# Editing a nanobody against a bacterial adhesin

The target is an adhesin from Enterobacteriaceae, or possibly one domain of it. The site spans a set of strands and their neighbouring loops.

Target sequence: MKKIVLGLTLLASAFNVMAIGHCDKVIVEDSILNTGEITSQGVSKYPLEFLENGNLMMIKMHGVNFDFQTSPVRNDKWKEGDKMQMRTGLIETSEASNQLIYIKDGETYSGIQMVIKVSGKQRSLMGVDCVVDSE

Starting nanobody: QVQLVESGGGSVQAGGSLRLSCAASGYTFSILKIAWFRQAPGKGDERVAVIRRYSGRTNYADSVKGRFTISQDNAKNTVYLQMNSLKPEDTALYYCASLRLTLSPSPEINWGQGTQVTVSS

The two are predicted to dock like this:
């Protein structure tokens, strides 16, 4: 941990909570953007790995990294008396759009979804029942 | 779209058992969780049991733990609630709901219409 400078600079230092985990089951769906035609559905043979630290969500899948800066936490309820925490992220370039949405339900990252849009095609990757790794 | 249809409700005496079914149809591929809720007259809704579709892990409300068991048959897209040692306070409309992530930034939640359970003393 870096030295903490107190006083007027206290707001420039923050203690971040970090979670590192993975999803062994990743659901994949491909489609054509213009028509909505689903061209394939299946389960990836590669896990989704993630690191969440504050408003950063880093996703790695089959050697490819996506570094999302995420929205503030949004709360959602399944019904009265329950609370899900959601965050979103977006990485856009001239060639591609990568969208993130994920849900925490208690200790569990119950769904981590990326939607990749490139060249008129869409791939949806959804890690399900993801776990946080032990430190 | 996901449609959910409940069945198996009815009247039983205290101490009895019932098994509810929740049949899912439509686009079910990416359903993450299915839950049973209940609503008693004059009370708010209570989530009584949840099953995670892909792992089979379950969670229960304290009020039903040890008496109710949620299970699934994914080949039939059906979720069950086995209710044992029923009490008059278990009298409620029981309904299921599914949670599915979508391409939009909000999850899709679909609700069944429910099936009535009445437990007489």
């Amino acid at each position: 941990m870096k030295k903490i400078v107190l006083g007027l600079t206290l707001l420039a230092s923050a203690f971040n909570v970090m979670a590192i985990g993975h999803c062994d089951k990743v659901i994949v769906e491909d489609s054509i953007l213009n028509t909505g035609e689903i061209t394939s559905q299946g389960v990836s043979k590669y896990p989704l790995e993630f690191l969440e630290n504050g408003n950063l969500m880093m996703i790695k899948m089959h050697g490819v990294n996506f570094d999302f800066q995420t929205s503030p936490v949004r709360n959602d309820k399944w019904k009265e008396g329950d609370k899900m925490q959601m965050r979103t992220g977006l990485i856009e370039t001239s060639e591609a759009s990568n969208q993130l949405i994920y849900i925490k339900d208690g200790e569990t990252y119950s769904g981590i979804q990326m939607v990749i849009k490139v060249s008129g095609k869409q791939r949806s990757l959804m890690g399900v029942d993801c776990v946080v790794d032990s430190e | 779209q996901v449609q959910l249809v409940e069945s198996g409700g009815g009247s039983v005496q205290a101490g009895g058992s019932l098994r509810l079914s929740c049949a899912a149809s439509g686009y079910t591929f990416s359903i993450l969780k299915i839950a049973w809720f209940r609503q008693a007259p004059g009370k708010g809704d209570e989530r009584v049991a949840v099953i995670r579709r892909y792992s089979g892990r379950t969670n229960y409300a304290d009020s039903v733990k040890g008496r109710f068991t949620i299970s699934q048959d994914n080949a039939k897209n059906t979720v069950y609630l086995q209710m044992n040692s029923l009490k008059p306070e278990d009298t409620a409309l029981y309904y299921c709901a599914s949670l599915r992530l979508t391409l939009s930034p909000s999850p899709e939640i679909n609700w069944g219409q429910g099936t009535q359970v009445t437990v007489s003393s």

All structures and binding outcomes here are computed, and none has been measured. Residues are numbered sequentially along each chain, not by an antibody scheme. Every edit is made in the binder, on the best design so far, called the template.

## P107Y

Problem: What happens when a CDR3 proline becomes tyrosine?

Solution: P107Y is predicted to bind far better and becomes the template. Proline rests against target M86 and I103. Tyrosine keeps M86 and hydrogen-bonds to target D76, while binder L32 and P105 gain contacts. A ring tipped with a hydroxyl seems to suit this partly oily, partly polar patch.

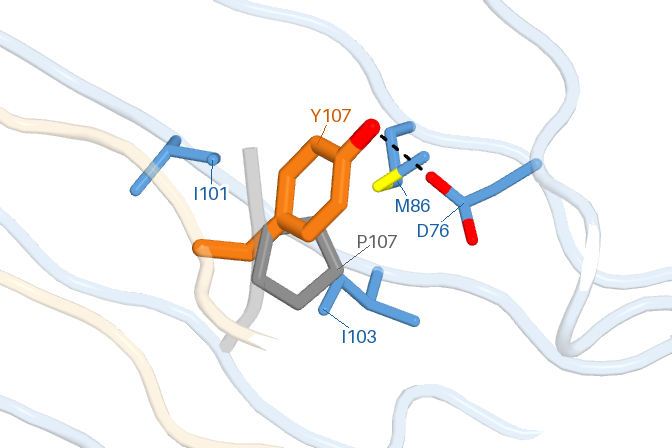
P107Y near target D76, M86, I101 and I103, with the old side chain gray, the new one orange and target residues blue. These views use one predicted model apiece and draw its polar contacts as dashes; the discussion ignores those that don't recur across predictions.

## S104H

Problem: Does histidine in place of a CDR3 serine matter?

Solution: S104H leaves predicted binding about the same, and the template stays. Serine only grazes target Q99. Histidine hydrogen-bonds to it through the backbone, so the larger side chain apparently adds little.

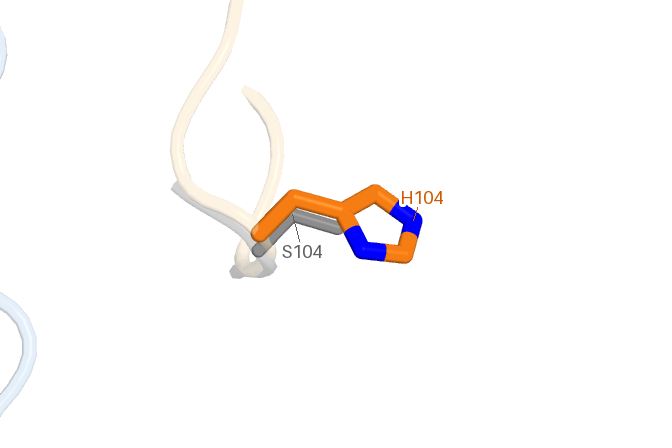
S104H, with no target residue near enough to draw.

## L99F/S104H/S106G

Problem: What if that histidine comes with phenylalanine and glycine in CDR3?

Solution: Predicted binding is much weaker with L99F/S104H/S106G. Binder F99 keeps target W78 and trades M84 for M86 and I103. Binder H104 has no lasting contact, and P105 loses target I101. Extra bulk or a looser loop could be responsible.

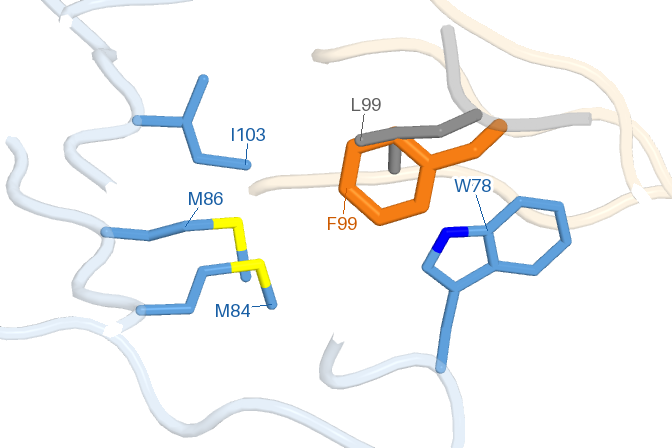
L99F among target W78, M84, M86 and I103.

## F29G/K33L/L101I

Problem: How do two CDR1 edits fare alongside a CDR3 isoleucine?

Solution: F29G/K33L/L101I is predicted to bind far worse. Glycine gives up the ring's packing against target I27, E29 and Q41, leucine loses the salt bridge to target D105, and isoleucine drops target I103 and M126. Any of these losses may contribute.

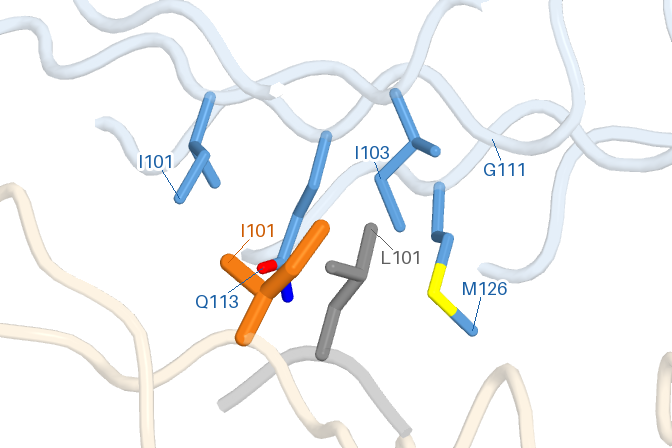
L101I beside target I101, I103, Q113 and M126.

## L99I/L101R/Y107F

Problem: What follows from placing isoleucine, arginine and phenylalanine in CDR3?

Solution: L99I/L101R/Y107F is predicted to be very harmful. The variant cannot be placed reliably on the target, so its contacts are unknown. Plausible causes include a charge at a largely oily patch and removal of the hydroxyl that bonds to target D76.

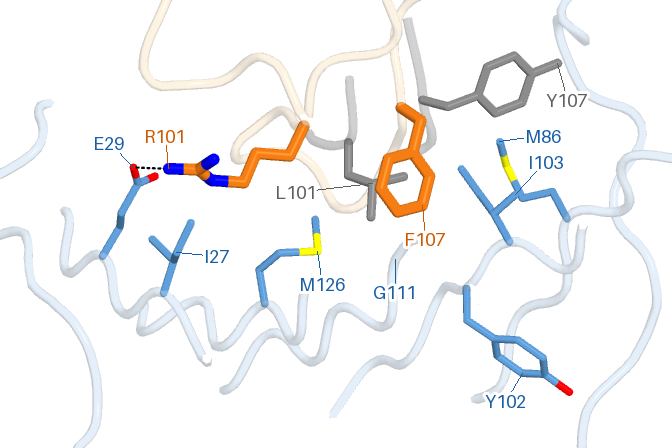
Y107F and L101R with target M86, Y102, I103 and M126.

## F29N/T102R/I109Y

Problem: What do asparagine in CDR1 and two larger CDR3 side chains do?

Solution: F29N/T102R/I109Y makes predicted binding much weaker. Binder R102 gains a backbone hydrogen bond to target Q113, and binder Y109 adds target D76, K77 and M84. However, binder N29 loses the ring's packing, and Y27 loses its hydrogen bond to target E29. The CDR1 losses may outweigh the gains.

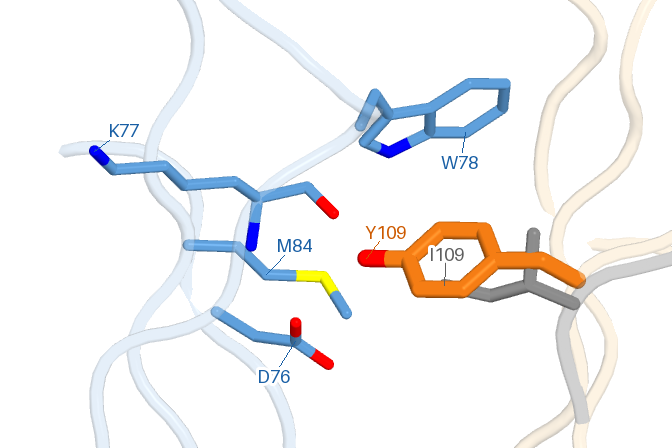
I109Y beside target D76, K77, W78 and M84.

## Y107N

Problem: Can asparagine stand in for the CDR3 tyrosine?

Solution: Y107N is predicted to bind worse. Contacts with target D76 and M86 disappear, and the pose shifts, bringing CDR1 against target S124. Asparagine is polar but probably lacks the necessary reach and packing surface.

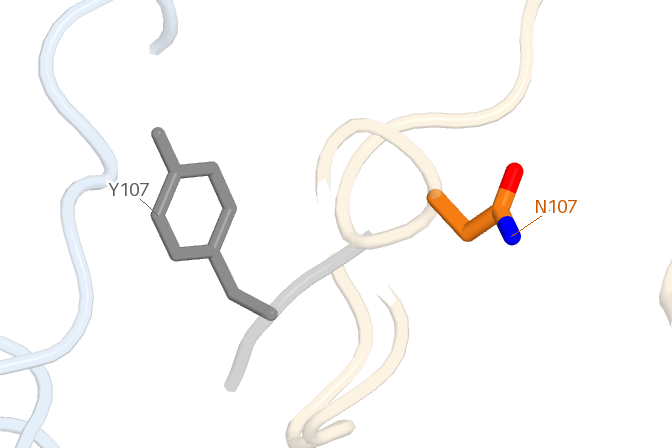
Y107N, with the old binder laid onto the new pose and no target residue near enough to draw.

## K33Y/R52H/L101F

Problem: What happens when each CDR receives an aromatic ring?

Solution: K33Y/R52H/L101F is predicted to bind better and is carried forward. Binder Y33 gives up lysine's salt bridge to target D105 but packs against M84 and hydrogen-bonds to S110, whose backbone also bonds to binder H52. Binder F101 keeps leucine's partners and adds target Y102 and G111. The flat rings may cover these strands more fully, though no single edit can take the credit.

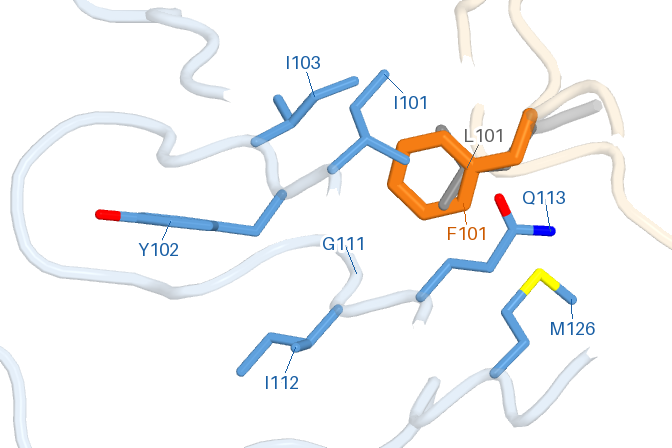
L101F against target I101, Y102, I103, G111, Q113 and M126.

## Y33R/S98D/F101V

Problem: How does the template respond to two charges and a valine?

Solution: With Y33R/S98D/F101V, predicted binding is far weaker. Binder R33 forms a salt bridge with target E80, while binder D98 hardly engages. Valine retains only target Q113 from phenylalanine's broad footprint, a likely cost that this variant does not isolate.

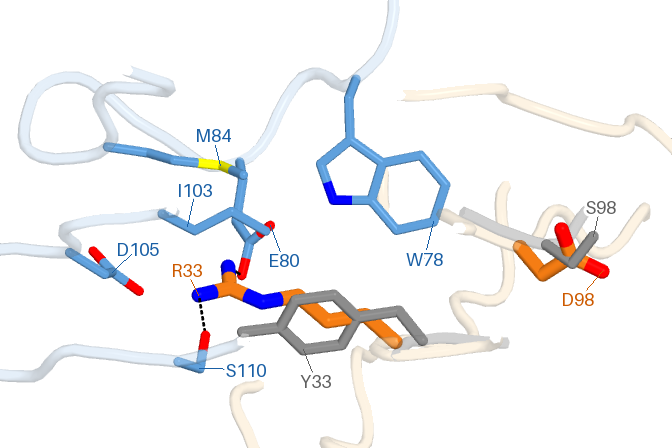
Y33R and S98D near target W78, E80, I103 and S110.

## A35W/Y54P/P105D

Problem: What comes of introducing tryptophan, proline and aspartate together?

Solution: A35W/Y54P/P105D is predicted to be very harmful. Tryptophan adds target M84, but proline loses target I27, and aspartate loses target I101 and V115. Reduced packing and a charge beside oily residues may both count.

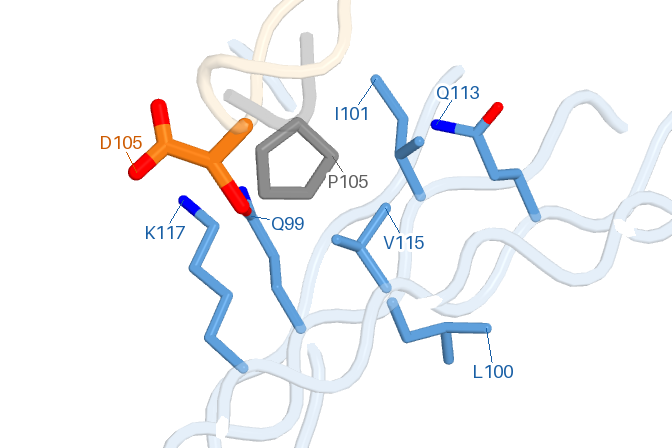
P105D beside target Q99, I101 and V115.

## P105A

Problem: What if the same CDR3 proline becomes alanine, alone?

Solution: Predicted binding is stronger with P105A, which joins the template. Proline packs against target Q99, I101 and V115, whereas alanine only brushes the surface, so local contacts do not explain the gain. The loop may settle more comfortably, since binder T102 gains a backbone hydrogen bond to target Q113.

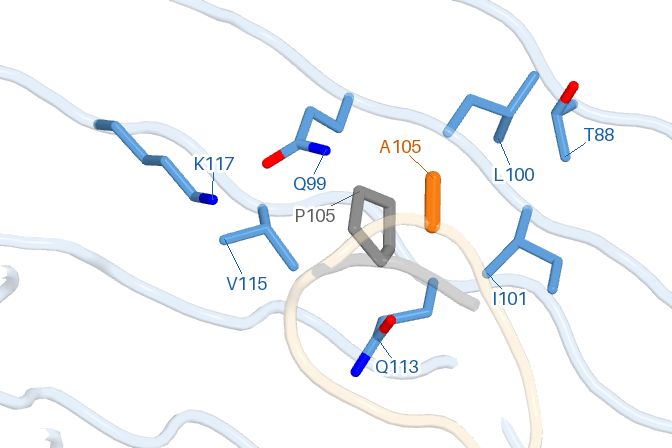
P105A near target T88, Q99, L100 and I101.

## L32S

Problem: Can serine replace a CDR1 leucine?

Solution: L32S is predicted to bind far worse. Leucine lies against target G111, while the serine variant has no dependable modelled position. Glycine leaves room over a strand, which leucine probably fills and a small polar residue cannot.

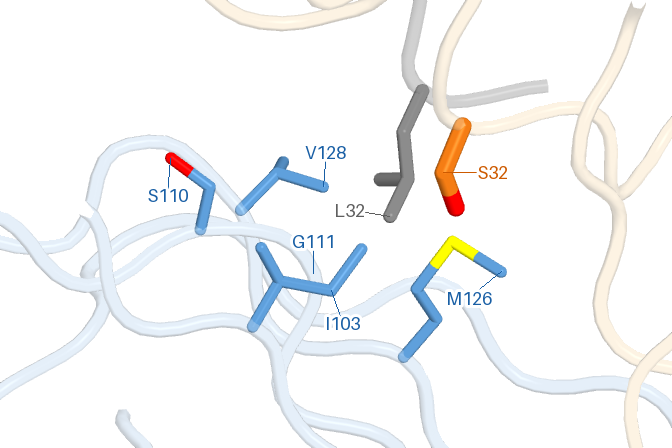
L32S with target I103, G111, M126 and V128.

## L99R/L103G/A105P

Problem: What if two CDR3 leucines change and proline returns?

Solution: L99R/L103G/A105P greatly weakens predicted binding. Arginine gains a salt bridge to target D76, but glycine loses packing against target V115 and Q122 and the backbone bond to K117. Proline regains target Q99 and V115, yet reverses an edit predicted to be helpful.

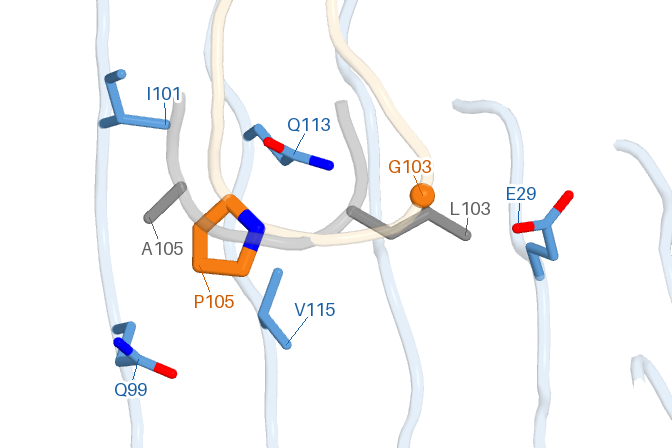
L103G and A105P near target Q99, Q113 and V115, with the old binder laid onto the new pose.

## F29P/R57K/L103N

Problem: How do proline, lysine and asparagine fare, one in each CDR?

Solution: F29P/R57K/L103N is predicted to be helpful and becomes the template. Asparagine gives up target V115 but hydrogen-bonds to Q113, and binder A105 gains a backbone bond to target T88. These bonds may offset the lighter contact made by binder P29 and K57, though the edits' effects cannot be separated.

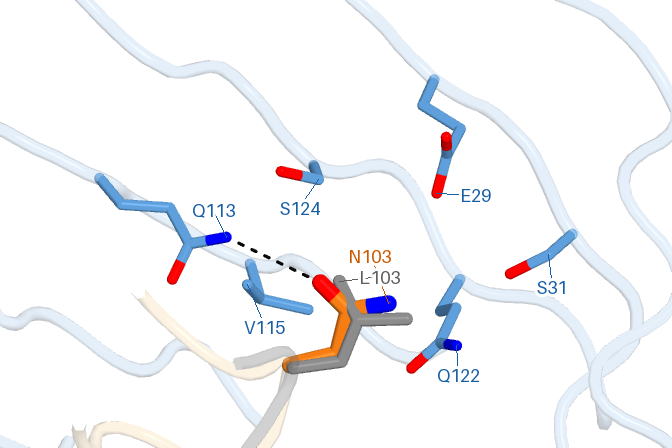
L103N among target Q113, V115 and Q122.

## S55N/A97R/N103Q

Problem: What results from lengthening three side chains?

Solution: S55N/A97R/N103Q is predicted to bind worse. Binder N55 stays peripheral, and arginine trades packing against target W78 for a bond to the backbone of K77. Glutamine bonds to target E29 but loses Q113, K117 and Q122, suggesting that amide length matters here.

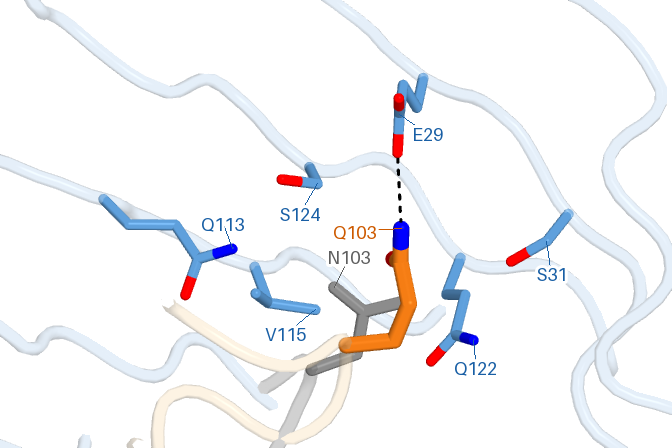
N103Q near target E29, Q113 and Q122.

## L99I

Problem: Does exchanging a CDR3 leucine for its isomer matter?

Solution: Predicted binding is weaker with L99I, so leucine stays. Isoleucine keeps target W78 and adds M86, but binder A105 and I109 lose target T88 and K77, respectively. Branching closer to the backbone may disturb the loop.

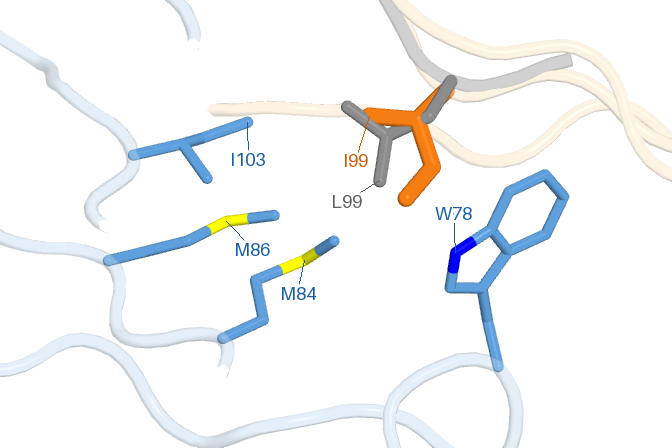
L99I beside target W78, M84, M86 and I103.

## The resulting design

The best design carries F29P/K33Y/R52H/R57K/L101F/L103N/P105A/P107Y. It is predicted to bind far better than the start, with a confidently modelled interface.

Final sequence: QVQLVESGGGSVQAGGSLRLSCAASGYTPSILYIAWFRQAPGKGDERVAVIHRYSGKTNYADSVKGRFTISQDNAKNTVYLQMNSLKPEDTALYYCASLRFTNSASYEINWGQGTQVTVSS

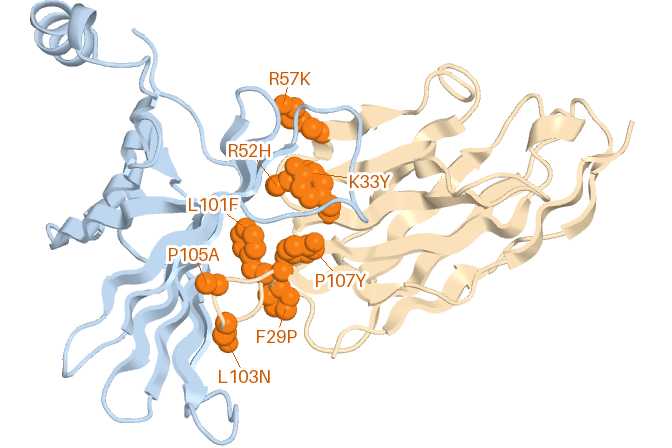
The final complex, with the target pale blue, the binder pale orange and side chains that differ from the start as orange spheres.

## What this target wants

The predictions favor surrounding target W78 with aromatic and nonpolar side chains, including binder Y33, A35, F37, A97, L99 and I109. Over the strands, they favor binder L32 and F101 near target G111 and M126, flanked by hydrogen bonds from binder H52 and N103.

Single edits give the firmest guidance for the binder: tyrosine's reach at 107, a small alanine at 105, and leucine at both 32 and 99. Support for Y33, H52, F101 and N103 comes only from combined edits.

The predictions disfavor serine at binder position 32, asparagine at 107 and isoleucine at 99. Less certainly, they also disfavor smaller or charged residues at 101. A new salt bridge or extra contact is no assurance of stronger predicted binding when existing packing and hydrogen bonds are lost.